Side-chain choices in a minibinder against an HU domain-containing protein

How can a helical binder fit a surface that mixes nonpolar side chains, charged groups and exposed backbone? Covering the nonpolar parts is generally favorable, but polar groups that lose their water need new partners. A site on an HU domain-containing protein from Phocaeicola coprophilus poses this problem for a 73-residue minibinder. Every structure and outcome here is predicted, and none rests on a binding measurement.

Target sequence: MAVKIAFYESPDPTGDGVKHFHARAVERETIRMDRLSHFVTHRCTVSESDILAVLTALSDVMVDAFLEGHRVYLRGLGYFDITLTNDEIRSLKEGNVRKVHFKSVKFVPEASLRKRLERGMKFVRASSTIPFSNRLTEEEVNEKLAGYFASHPFITRMEMQKLCGFKRSMALACINRLIDEGRLRNMGTRRTPVYVPVEGAFPLPDSEAGE

Starting binder sequence: SPELERIYREARRQLIAFAERGGSDDELFALALRRMEALHRAAGPDPARRAEAWRRIAALVEEYDRLMRERRQ

The binder meets the target with its second and third helices. Each variant is made from, and compared with, the current lead, meaning the best design so far.

What happens when binder Met36, in helix 2, is mutated to Tyr? Predicted affinity decreases sharply. Methionine lies against target Pro153 and Met187, whereas the variant cannot be placed reliably on the target. A rigid aromatic ring may be too bulky for a space that accepts a flexible chain.

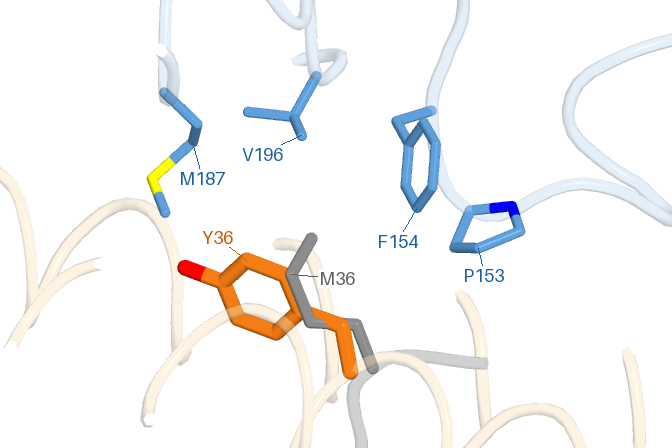
Met36 to Tyr near target Pro153, Phe154, Met187 and Val196, with the old side chain gray, the new one orange and target residues blue. Each close-up shows one of several predicted models, with close polar atoms joined by dashes; only those that persist from model to model count as bonds in the text.

How does His40 to Trp, further along the binder's second helix, fare? Computed binding goes down. Histidine hydrogen-bonds to the backbone of target Phe149 and rests against the stretch from Ala150 to Pro153. The variant's placement is uncertain, so a poor fit of the larger ring is only an inference.

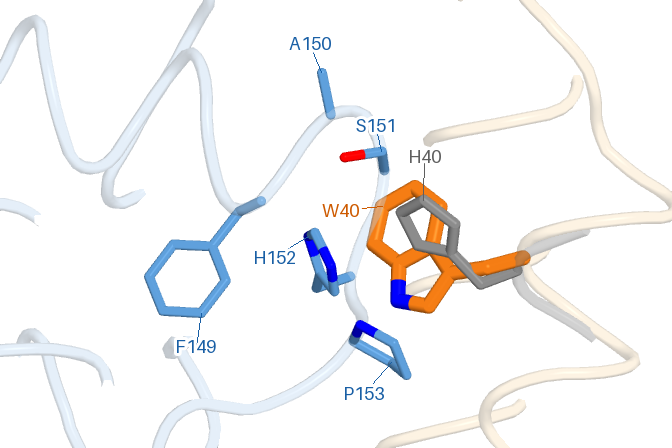
His40 to Trp, overlaid on the earlier design's pose, beside target Phe149 through Pro153.

What does Leu33 to Ile do in the same helix? The variant is predicted to bind more weakly. Leucine sits against the target's nonpolar Phe154, Met187 and Val194, and no dependable arrangement emerges with isoleucine. The two are isomers, which suggests that shape matters here as well as hydrophobicity.

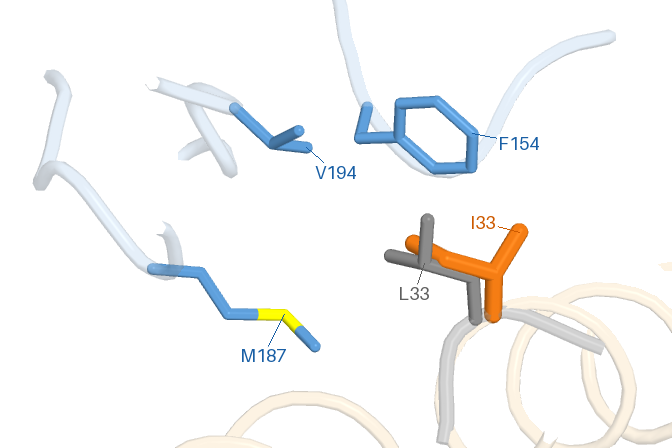
Leu33 to Ile beside target Phe154, Met187 and Val194.

What follows from mutating binder Tyr64 to Ile in helix 3? This variant underperforms in silico. The tyrosine leans on target Met187, while the mutated binder has no well-defined position. A broad ring plausibly covers methionine better than a short, branched chain does.

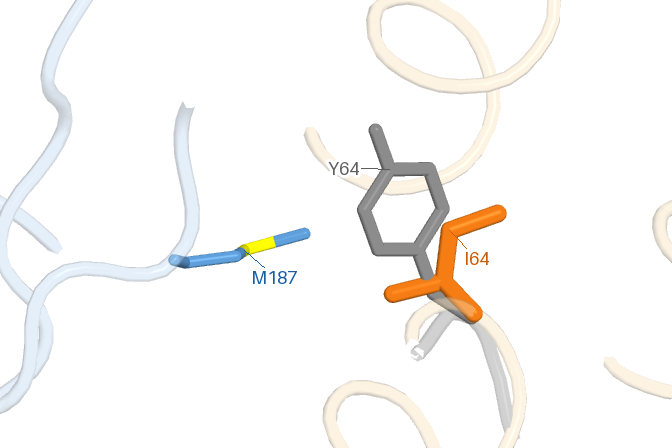
Tyr64 to Ile, superimposed on the earlier design's pose, next to target Met187.

How does Asp65 to Gln, at the next binder position, compare? Predicted affinity increases, and the variant becomes the current lead. Aspartate forms a salt bridge with target Arg185, whereas glutamine only grazes Arg185, Asn186 and Met187. Binder Glu62 now takes up the salt bridge, so the arginine may be better served from that position.

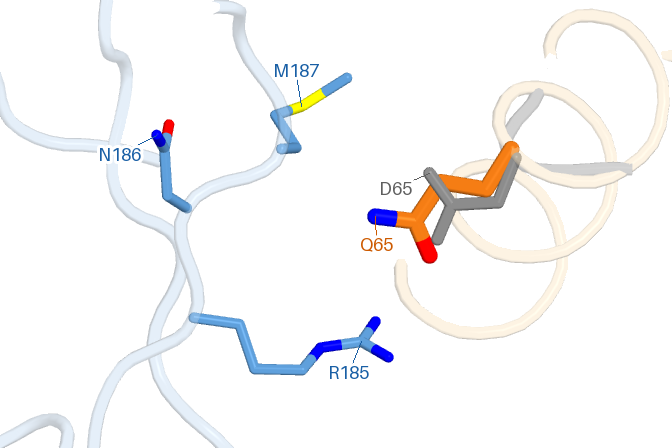
Asp65 to Gln, with the old binder overlaid on the new pose, near target Arg185, Asn186 and Met187.

With Gln65 in place, what is the effect of binder Arg55 to Lys in helix 3? The variant scores below the current lead. Arginine makes only marginal contact with target Glu199, and lysine settles against it while keeping the positive charge. These contacts do not explain the decline.

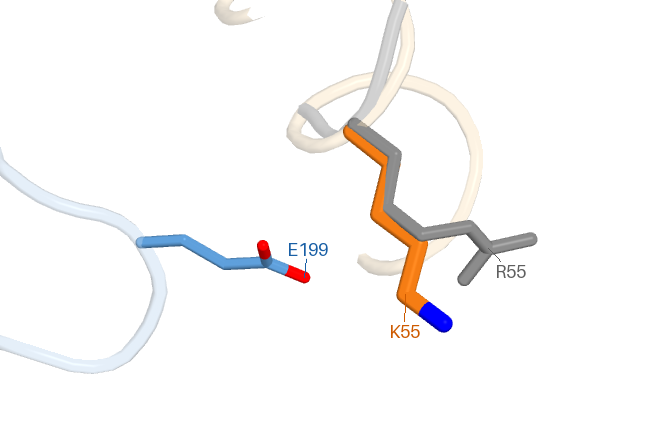
Arg55 to Lys beside target Glu199.

What about Ala58 to Asn, one turn along that helix? Computed binding goes up, and the mutation is carried forward. Alanine hardly reaches target Arg185, but asparagine hydrogen-bonds to it and to the backbone of target Pro197. Binder Met36 and Val61 also gain contact with target Val196. A compact amide seems to satisfy polar groups while letting nearby nonpolar surfaces meet.

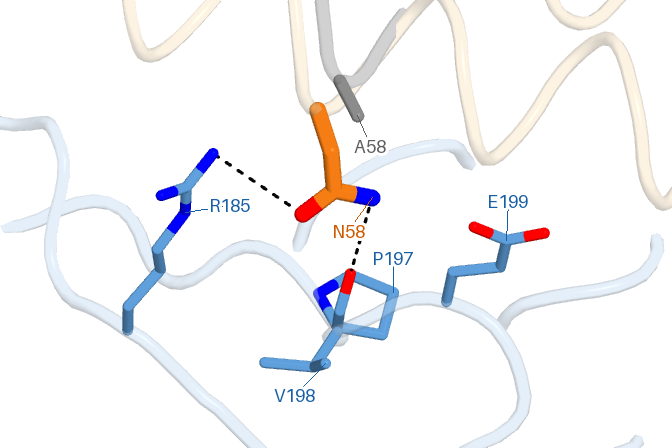
Ala58 to Asn among target Arg185, Pro197, Val198 and Glu199.

What comes of shortening binder Glu62 to Asp in helix 3? The variant is predicted to bind more tightly and becomes the current lead, retaining Asn58 and Gln65. Both acids form a salt bridge with target Arg185, so the contacts alone do not account for the gain. The shorter chain may give up less freedom when it pairs.

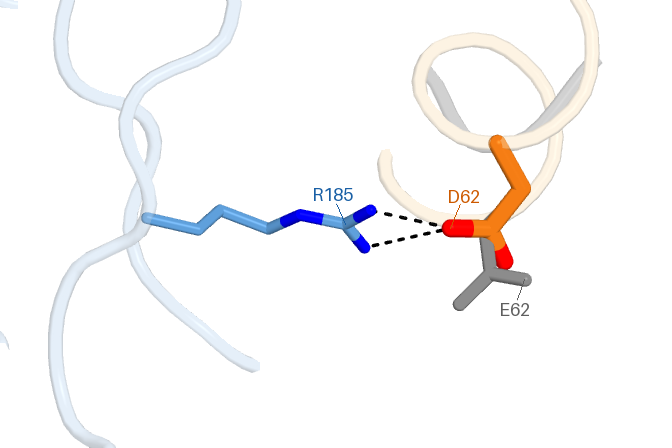
Glu62 to Asp next to target Arg185.

How does the binder respond to Ile57 to Trp, also in helix 3? Computed binding goes down steeply. Isoleucine just brushes target Pro153 and Val196, and the tryptophan variant yields no trustworthy complex. Light contact apparently need not mean that there is room for a large ring.

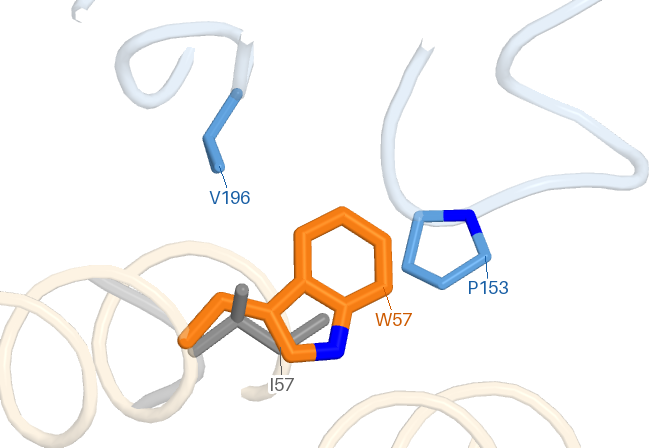
Ile57 to Trp, laid over the earlier design's pose, near target Pro153 and Val196.

What happens when binder Asp62 is mutated to Ala? Predicted affinity decreases greatly. The salt bridge with target Arg185 dwindles to a faint contact. Binder Gln65 also loses a hydrogen bond that it makes to Arg185 in the current lead, and binder Trp54 no longer rests on target Glu199. The acid may hold the arginine in place for neighboring interactions.

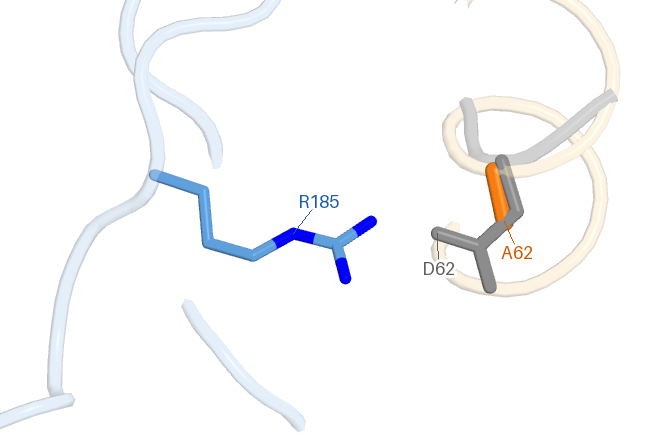
Asp62 to Ala next to target Arg185.

Back in the binder's second helix, where does Glu37 to Tyr rank? It scores about level with the current lead and is not kept. Either side chain lies against target Pro153 and Phe154, and an added contact between binder Met36 and target Pro153 brings no clear benefit. A negative charge appears unnecessary here.

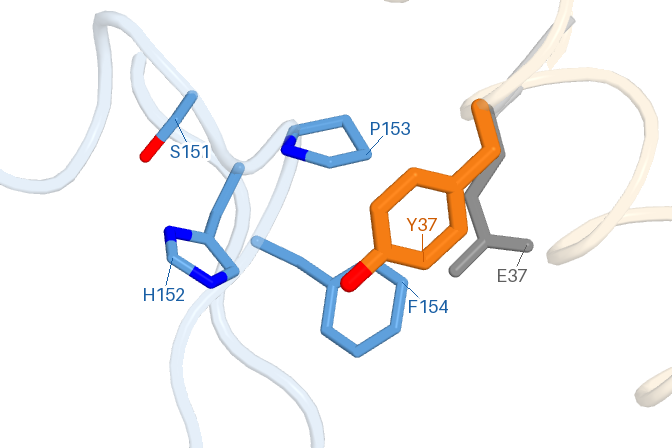
Glu37 to Tyr beside target Ser151, His152, Pro153 and Phe154.

What does binder Pro47 to Ala do, near the start of helix 3? Computed binding is essentially unchanged, and proline stays. Neither residue makes lasting contact with the target, which is consistent with a position outside the interface.

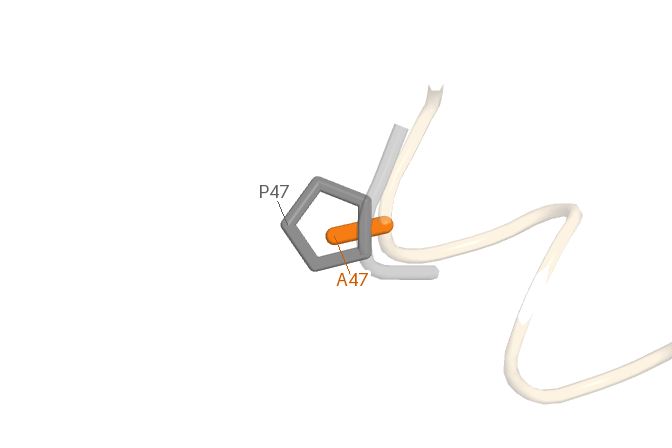
Pro47 to Ala, with no target residue near enough to be drawn.

How does binder Leu33 to Pro fare within helix 2? It underperforms in silico by a wide margin. Proline still meets target Phe154 and Met187, as leucine does, and binder Ala32 and Met36 gain contacts with target Met187 and Pro153, respectively. The cost probably lies in the helix, since proline lacks the amide hydrogen needed for helical hydrogen bonding. Isoleucine, too, is a poorer helix former than leucine, though much less disruptive.

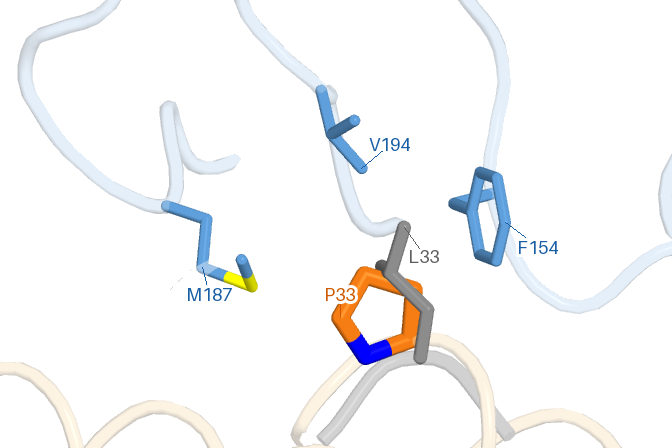
Leu33 to Pro near target Phe154, Met187 and Val194.

What does binder His40 to Trp do now that Asn58, Asp62 and Gln65 are present? The variant is again predicted to bind more weakly. Tryptophan keeps the contacts with target Ser151, His152 and Pro153 and adds Ala150, but the backbone hydrogen bond moves from target Phe149 to Ala150. Both comparisons suggest that histidine's size and bonding geometry are worth more than extra surface.

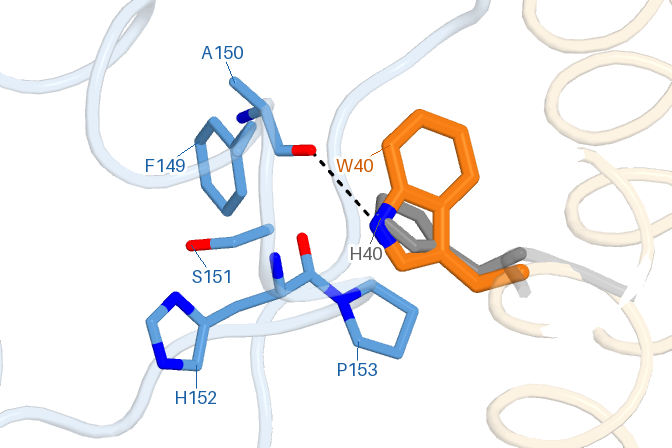
His40 to Trp beside target Phe149, Ala150, Ser151, His152 and Pro153.

What results from mutating binder Asn58 to Tyr in helix 3? The variant scores far below the current lead. Tyrosine hydrogen-bonds to the backbone of target Pro197 and Glu199 and lies along Pro197 to Glu199, but gives up the bond to Arg185. Binder Met36 also loses its packing against target Val196, as do binder Trp54 and Arg55 against target Glu199. The ring seems to make its contacts at its neighbors' expense.

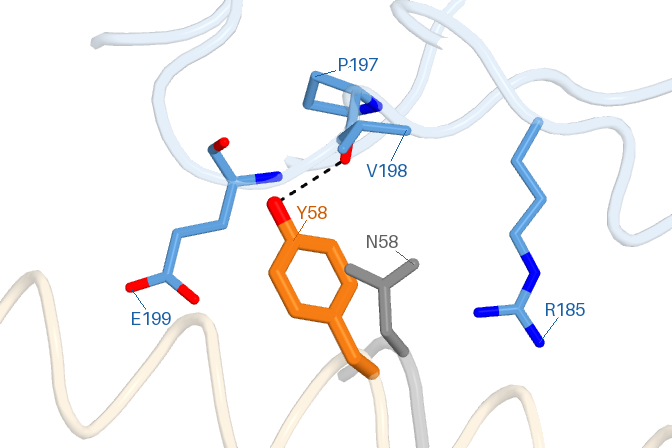
Asn58 to Tyr among target Arg185, Pro197, Val198 and Glu199.

The best design of the series combines Ala58 to Asn, Glu62 to Asp and Asp65 to Gln. It is predicted to bind far more tightly than the starting design, and its interface is modelled with confidence.

Final binder sequence: SPELERIYREARRQLIAFAERGGSDDELFALALRRMEALHRAAGPDPARRAEAWRRINALVDEYQRLMRERRQ

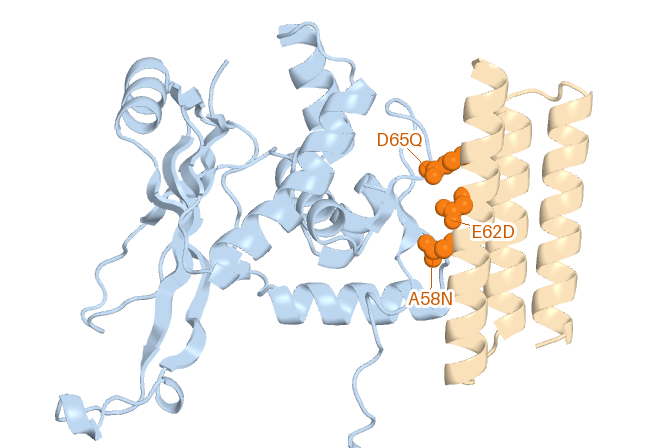
The final complex, with the target pale blue, the binder pale orange and side chains that differ from the start as orange spheres.

The predictions favor a binder that covers target Met187 and its surroundings with nonpolar and aromatic side chains, here Phe29, Leu33, Met36, Val61 and Tyr64. Binder Trp54 covers target Phe149, Pro153 and Pro197, and binder His40 bonds to the backbone of Phe149. Binder Arg55, preferred to lysine, pairs with target Glu199 in the final model. The roles of Phe29, Trp54 and Val61 rest on modelled contacts alone, since no variant changes them.

Around target Arg185, the predictions favor a cluster of polar binder residues: a small amide at 58, a short acid at 62 and a neutral amide at 65. Binder positions 37 and 47 tolerate the mutations tried. The changes to avoid, by the same predictions, are larger aromatic side chains at 36, 40, 57 and 58, isoleucine or proline at 33, isoleucine at 64, and loss of the acid at 62.